# Mutating a nanobody against a ribonuclease P protein

The target is the protein component of ribonuclease P, a tRNA-processing enzyme, from Flavobacteriales.

Target: MQNFKYPKEEKLKKTNEIALLFEKGKWRTCENLRIILLKDKPSLPIESSKFGVSVSKRYFKKAVHRNRVKRLLRECYRLHKDLYKESFGEKTLAMLFWVSPEMPQKFQDVEVQFIRLCQSQKK

Starting nanobody: QLQLVESGGGLVQAGGSLRLSCTASGSSFIMGWFRQGPGKEREFVASIFTGDSVIYYVDSVKGRFTISRDNAKNTLYLQMNSLKSEDTAVYYCAAAKITGNSIITHWGKGTRVTVSS

Structure prediction before any mutation:
Amino acid sequence: MQNFKYPKEEKLKKTNEIALLFEKGKWRTCENLRIILLKDKPSLPIESSKFGVSVSKRYFKKAVHRNRVKRLLRECYRLHKDLYKESFGEKTLAMLFWVSPEMPQKFQDVEVQFIRLCQSQKK
Amino acid sequence: QLQLVESGGGLVQAGGSLRLSCTASGSSFIMGWFRQGPGKEREFVASIFTGDSVIYYVDSVKGRFTISRDNAKNTLYLQMNSLKSEDTAVYYCAAAKITGNSIITHWGKGTRVTVSS
Repeated sequence: MQNFKYPKEEKLKKTNEIALLFEKGKWRTCENLRIILLKDKPSLPIESSKFGVSVSKRYFKKAVHRNRVKRLLRECYRLHKDLYKESFGEKTLAMLFWVSPEMPQKFQDVEVQFIRLCQSQKK
Repeated sequence: QLQLVESGGGLVQAGGSLRLSCTASGSSFIMGWFRQGPGKEREFVASIFTGDSVIYYVDSVKGRFTISRDNAKNTLYLQMNSLKSEDTAVYYCAAAKITGNSIITHWGKGTRVTVSS
């Protein structure tokens, strides 16, 4: 079994990391997904990989709906971490967004988009 | 092209307050404030992500500064209270907008805040 964990040390929470991501990060898009990420490089070293998720009240007014979508996004990362690292790199800061008012019917509706997002980065 | 215009800067005594505004020519995905003090690199101040539920502040301004946005007016605010001399800087508005398959971060020209003792 591959590494399917999403431990707390991989969770993007620190304000300085989020600030750096907003200032220096690069955006990628796929269908209903948006990701902003910053790769490790000598001029701007990343000490450890961090991943975060966000869902706006603009799209879902009830917290229970936002939390369900957030759990689906985290599950995509957790289950496909090897593909994610292959696509974006071993050390990154990133935040993944769901940008649609349409509630996914099942995990696979989000998962397909996440896999496509990762695969579109292989150049 | 998304245009950002800051206003509300000025001279204020330590302990005083100012409210900065940033009017965007269209809607944006994420908005935030950065500042650059004399002889210093630009630093993050505060951001508000899509929806009003994800707000971040740099530690040095927590409890003193409040970021907010009015989506109907496409306007970002920064309420700055209990100002200190180290808050002296040019304050820049930043916004990320989705354009086709990409998201582009736009920057304003800045508004100057000077805090005197």

The target's site spans helix residues (T15, I18, A19, F22, E23), strands (W27, T29, R34, I36, S54, M95, F97) and loops (S56 to Y59, V99). Numbering is sequential along each chain, not by an antibody scheme. Every mutation is in the binder, and each trial is compared with the parent sequence, the best design so far. All structures and binding effects here are computed predictions, not experimental findings.

## Trial 1: G100P

Q: G100, in the third binding loop (CDR3), has no steady target contact. What does proline do here?

A: The variant is a poorer predicted binder, with no reliable pose. Proline may restrict a backbone that needs glycine's freedom.

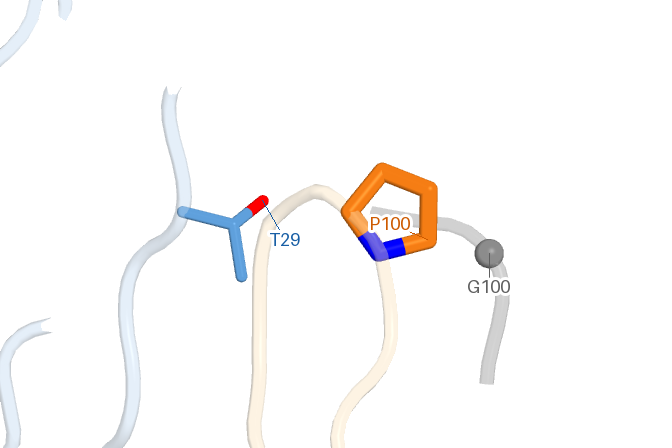
G100P overlaid on the parent's pose near target T29, with the old side chain gray, the new orange and target residues blue. The close-ups each come from a single predicted structure, whose polar contacts are dashed; the text goes by what most predictions agree on, which may be fewer bonds.

## Trial 2: S53M/A94L

Q: S53 in CDR2 touches target K57, and A94 at the base of CDR3 touches target F22. What if both grow?

A: The pair is predicted to weaken binding, and its placement is uncertain. Crowding at F22 is plausible, but neither mutation is isolated.

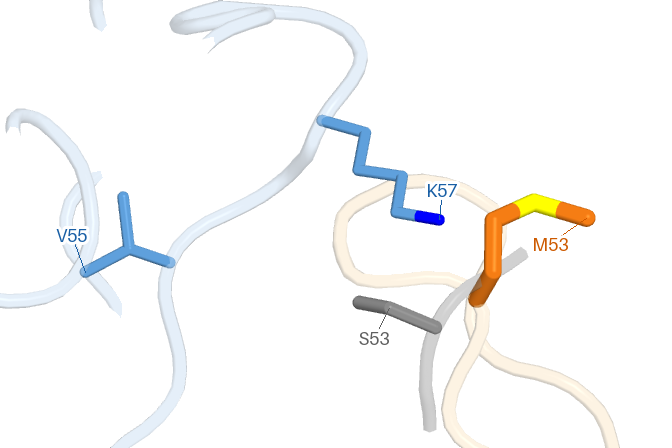
S53M beside target V55 and K57.

## Trial 3: T50S

Q: T50 in CDR2 rests against target S56 and forms a backbone hydrogen bond with it. Does its methyl group matter?

A: Predicted binding is about the same, so T50 stays. Serine keeps both contacts and adds a hydrogen bond to target S54, suggesting the methyl is dispensable.

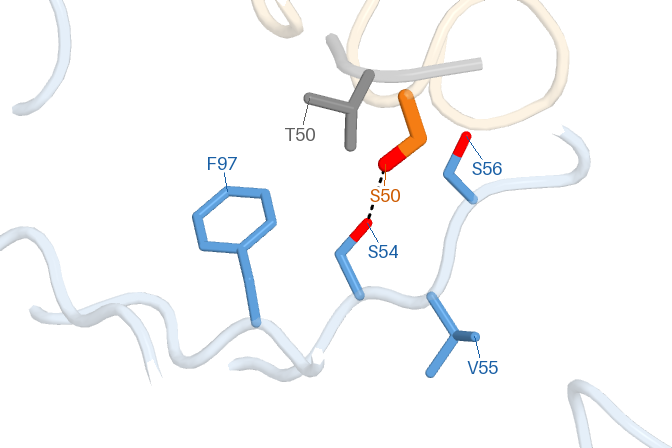
T50S with target S54, V55, S56 and F97.

## Trial 4: F49R/G51S

Q: In CDR2, F49 lies against target I18, M95 and F97, while G51 grazes target S56. How do arginine and serine fare?

A: They make a poorer predicted binder that cannot be placed confidently. A charge in that hydrophobic patch is probably costly, though G51S may contribute.

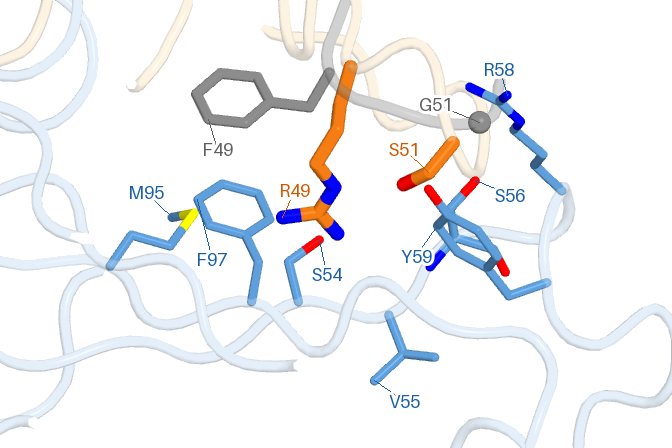
F49R/G51S overlaid on the parent's pose, near target S56, M95 and F97.

## Trial 5: Y56W

Q: Y56, just after CDR2, contacts target I18. What does a larger ring do?

A: Tryptophan is predicted to weaken binding. No dependable pose emerges, so a poor fit beside the helix is only a guess.

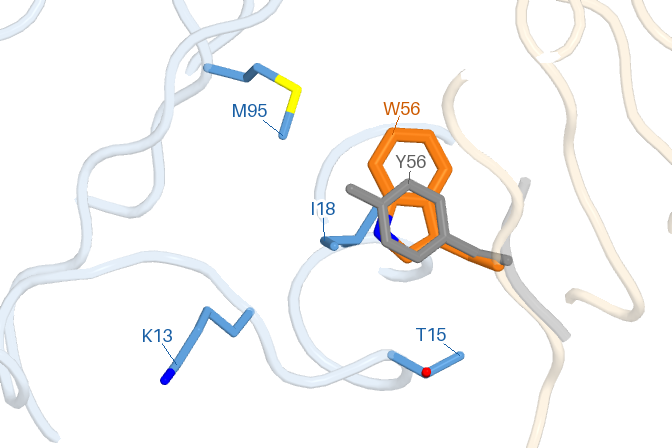
Y56W among target K13, T15, I18 and M95.

## Trial 6: S47F

Q: S47, just before CDR2, meets target F22. What if it becomes aromatic?

A: Predicted binding hardly changes, and serine stays. The pose is too uncertain to show whether the rings meet.

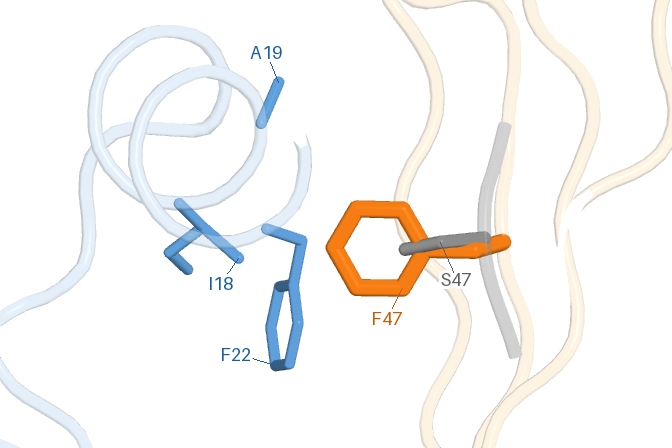
S47F near target I18, A19 and F22.

## Trial 7: M31L/I103S

Q: M31 in CDR1 brushes target F22, and I103 in CDR3 covers target W27, T29 and R34. What follows from changing both?

A: The result is a poorer predicted binder without a trustworthy pose. Serine may sacrifice isoleucine's packing, but M31L could also be responsible.

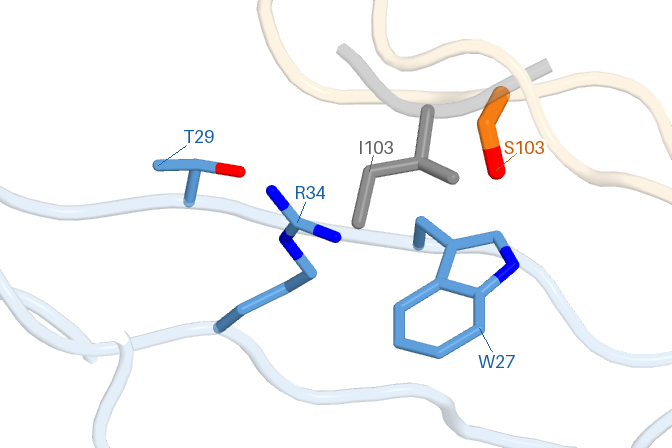
I103S with target W27, T29 and R34.

## Trial 8: M31I/D52L

Q: M31 only just reaches target F22, as D52 in CDR2 does target K57. How do branched hydrophobic replacements fare?

A: Together they are predicted to weaken binding, and the pose is unresolved. Losing a negative charge near a basic loop is one possible cause.

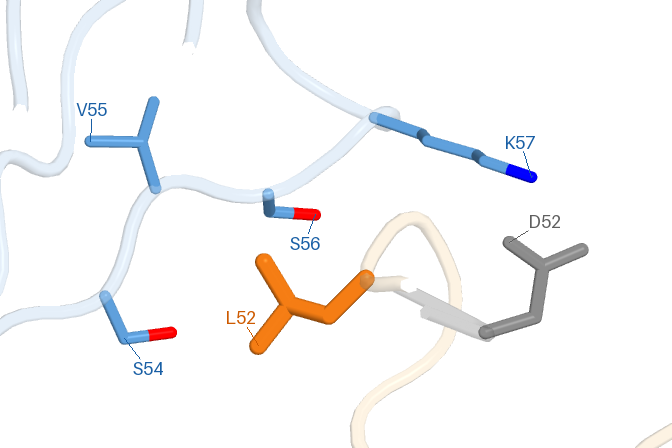
D52L overlaid on the parent's pose, beside target S54 to K57.

## Trial 9: I98L

Q: I98 in CDR3 leans on target R34. Does moving its branch point matter?

A: Predicted binding stays about level, so the parent sequence stands. Leucine only skims target T29 and R34, and binder F49 loses contact with target I18, apparently at little cost.

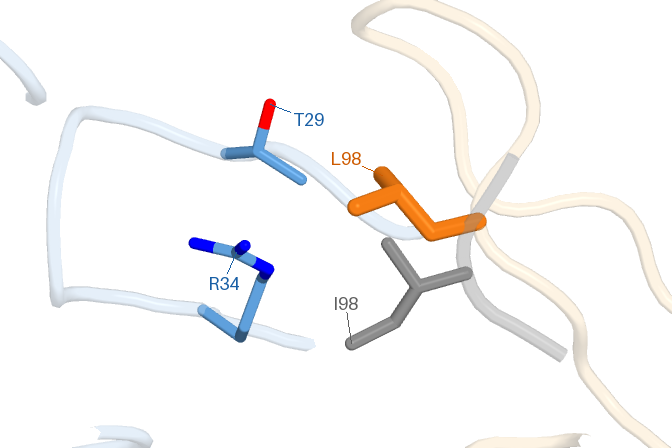
I98L near target T29 and R34.

## Trial 10: I104G

Q: I104 in CDR3 makes no lasting target contact. What happens without its side chain?

A: The variant is a better predicted binder and becomes the parent sequence. G104 grazes target W27, binder T105 now meets target F22, and binder D52 gains a salt bridge to target K70. Glycine may let the loop settle more closely.

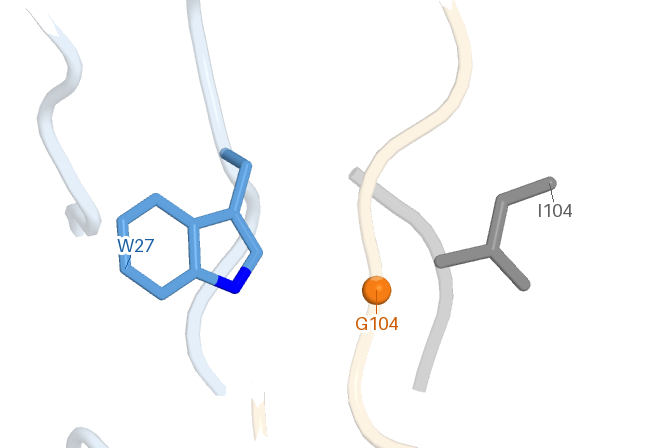
I104G beside target W27.

## Trial 11: S53G

Q: In this parent, S53 has no steady partner on the target. What does glycine change?

A: S53G is predicted to strengthen binding and is carried forward. G53 also lacks a partner, but binder I98 gains target W27, while binder I30 loses target F97 and the D52 salt bridge disappears. The benefit may lie in an easier CDR2 turn.

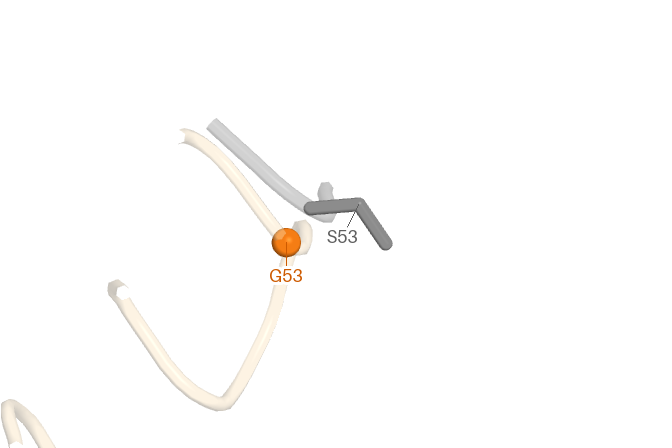
S53G, with no target residue close enough to draw.

## Trial 12: G100P

Q: G100 still makes no stable target contact. How does proline fare in this parent?

A: Again it gives a poorer predicted binder. P100 finds no partner, although binder D52 regains its salt bridge to target K70. Backbone restriction would fit both proline trials.

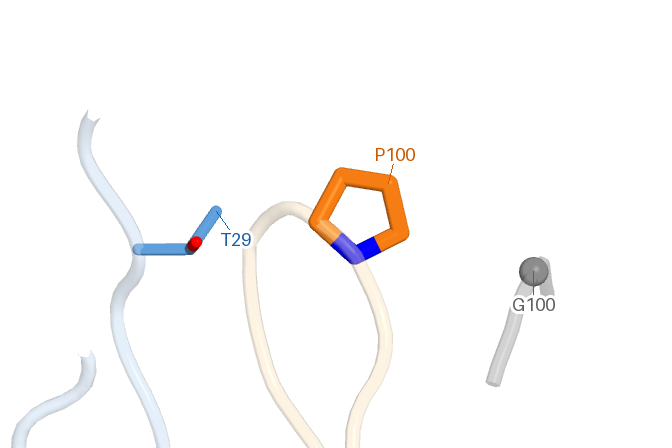
G100P near target T29, with the parent overlaid on the variant's pose.

## Trial 13: S47H/A96I

Q: S47 and CDR3's A96 both touch target F22. What does enlarging them do?

A: The pair is predicted to weaken binding greatly. Both keep F22, with H47 adding target I18 and I96 adding target W27. However, binder F29 and I98 lose W27, and I98 also loses target R34, suggesting that bulk displaces neighbours.

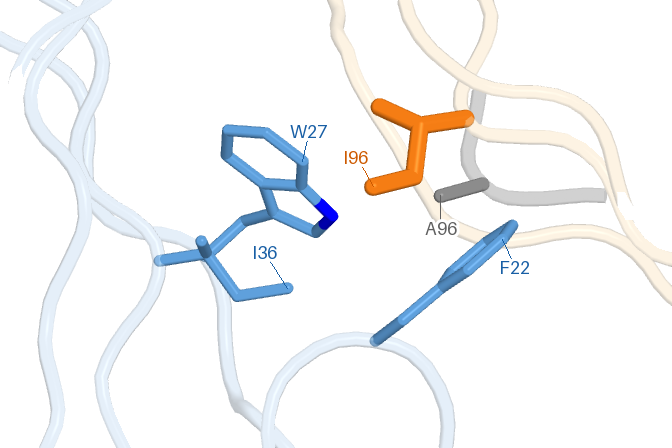
A96I with target F22, W27 and I36.

## Trial 14: A94F

Q: A94 sets a methyl group against target F22. What about a whole ring?

A: This is a far poorer predicted binder, with no reliable placement. The space probably suits only a small residue, consistent with trial 2.

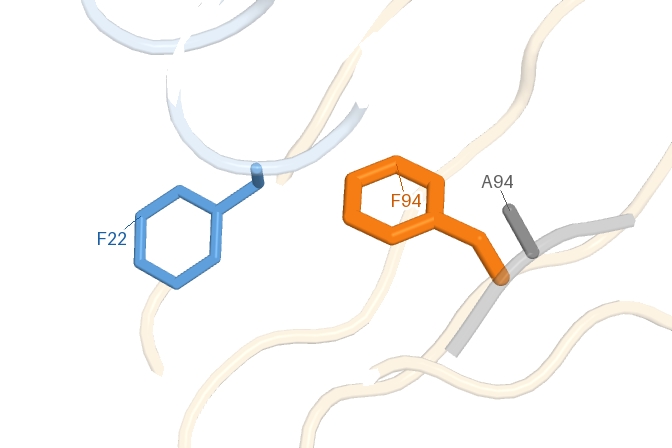
A94F beside target F22.

## Trial 15: M31Y

Q: M31 makes only glancing contact with target F22. How does tyrosine compare?

A: It is predicted to weaken binding sharply. Y31 still just brushes F22, while binder I30 and D52 regain target F97 and K70, respectively. These contacts do not explain the loss; tyrosine may disturb the nanobody's own core.

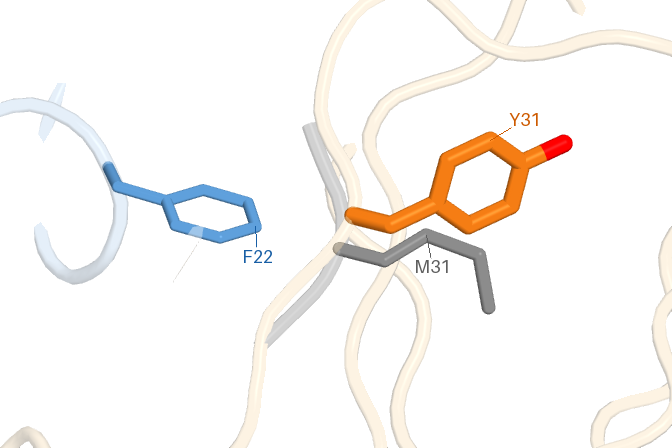
M31Y near target F22.

## Trial 16: F29Y

Q: F29 in CDR1 sits against target W27, F97 and V99. What does adding a hydroxyl do?

A: It yields a better predicted binder and is kept. Y29 contacts target S56, R58, Y59 and F97, hydrogen bonding with R58 and Y59. Binder I98 gains target F97, and binder I103 gains target T29. The hydroxyl probably suits the target's polar loop.

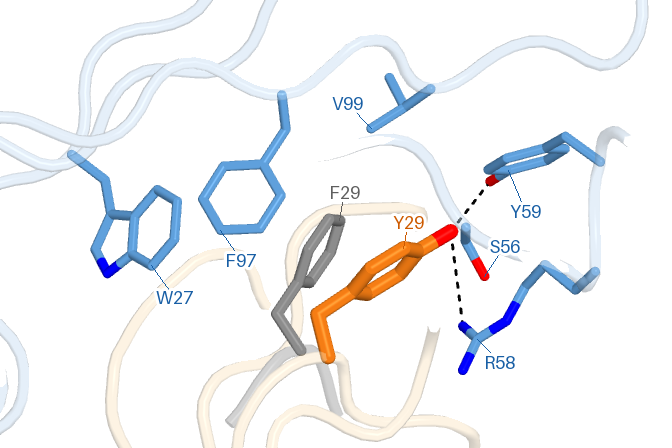
F29Y among target W27, S56, R58, Y59, F97 and V99.

## Trial 17: Y56R/I98L

Q: Y56 touches target T15 and I18. I98 contacts target W27, R34, F97 and V99, with a backbone hydrogen bond to R34. What if both change?

A: The pair is predicted to strengthen binding and joins the parent sequence. Both positions keep their contacts. Binder S27 replaces Y29 in hydrogen bonding to target R58, binder I30 gains target W27, and binder S47 leaves target F22. These shifts may help, but neither mutation can be credited alone.

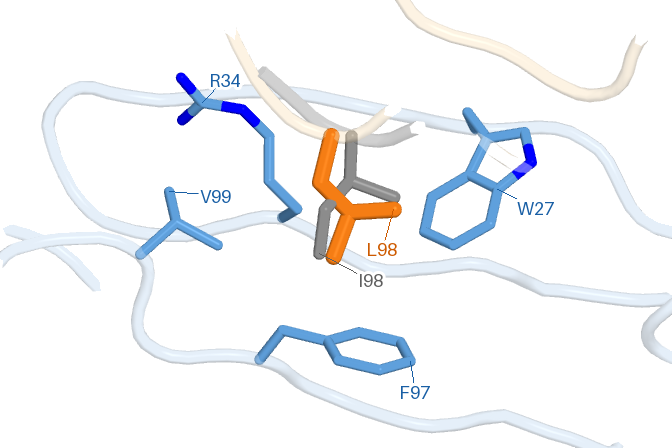
I98L with target W27, R34, F97 and V99.

## Trial 18: A96I

Q: A96 now rests on target W27. What does isoleucine do by itself?

A: It makes a far poorer predicted binder. I96 touches target F22 and W27, but binder I30 loses W27, and binder S27 and G51 lose their respective hydrogen bonds to target R58 and K57. Its bulk may wedge the surfaces apart.

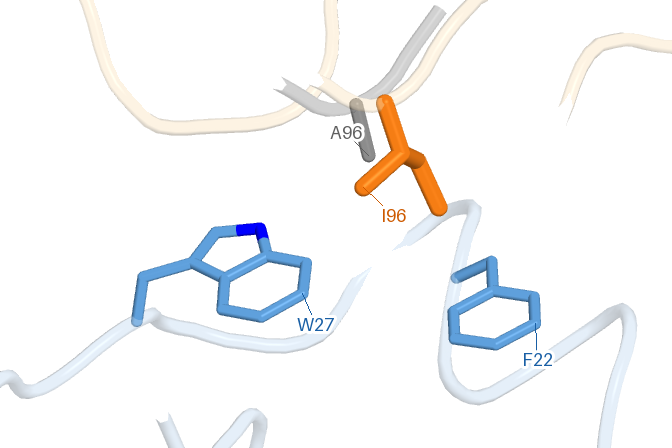
A96I beside target F22 and W27.

## The combined design: F29Y/S53G/Y56R/I98L/I104G

The best design comes from trial 17. It is a far better predicted binder than the start, with a confidently modelled interface.

Final nanobody: QLQLVESGGGLVQAGGSLRLSCTASGSSYIMGWFRQGPGKEREFVASIFTGDGVIRYVDSVKGRFTISRDNAKNTLYLQMNSLKSEDTAVYYCAAAKLTGNSIGTHWGKGTRVTVSS

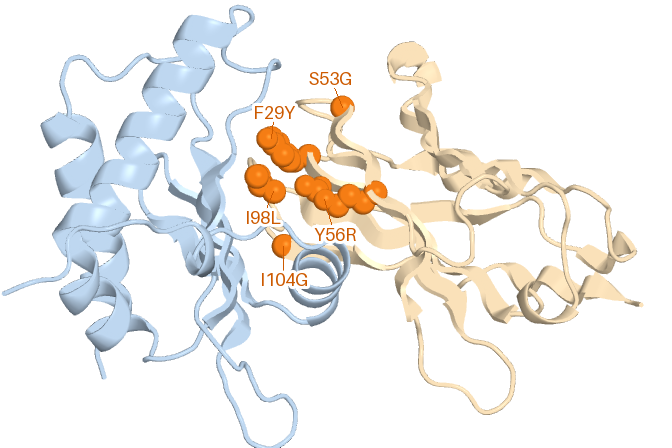
The final complex, with the target pale blue, the binder pale orange and side chains that differ from the start as orange spheres.

## What this target wants

The predictions favor hydrophobic cover over the target's helix and strands. Binder F44 and F49 cover target T15, I18, A19 and M95, binder I30 and F34 meet target F22, and binder L98 spans target W27, R34, F97 and V99.

Around that core they favor polar partners: binder R42 forms a salt bridge with target E23, while binder S27, G51 and T105 hydrogen bond with target R58, K57 and W27, respectively. Tyrosine is preferred at binder position 29, glycine at 53 and 104, and arginine at 56 in combination with L98.

They argue against bulk at binder positions 94 and 96, proline at 100, tyrosine at 31, tryptophan at 56 and, less certainly, charge at 49. Against target F22 and W27, the two alanines are favored even where a larger side chain touches more of the target.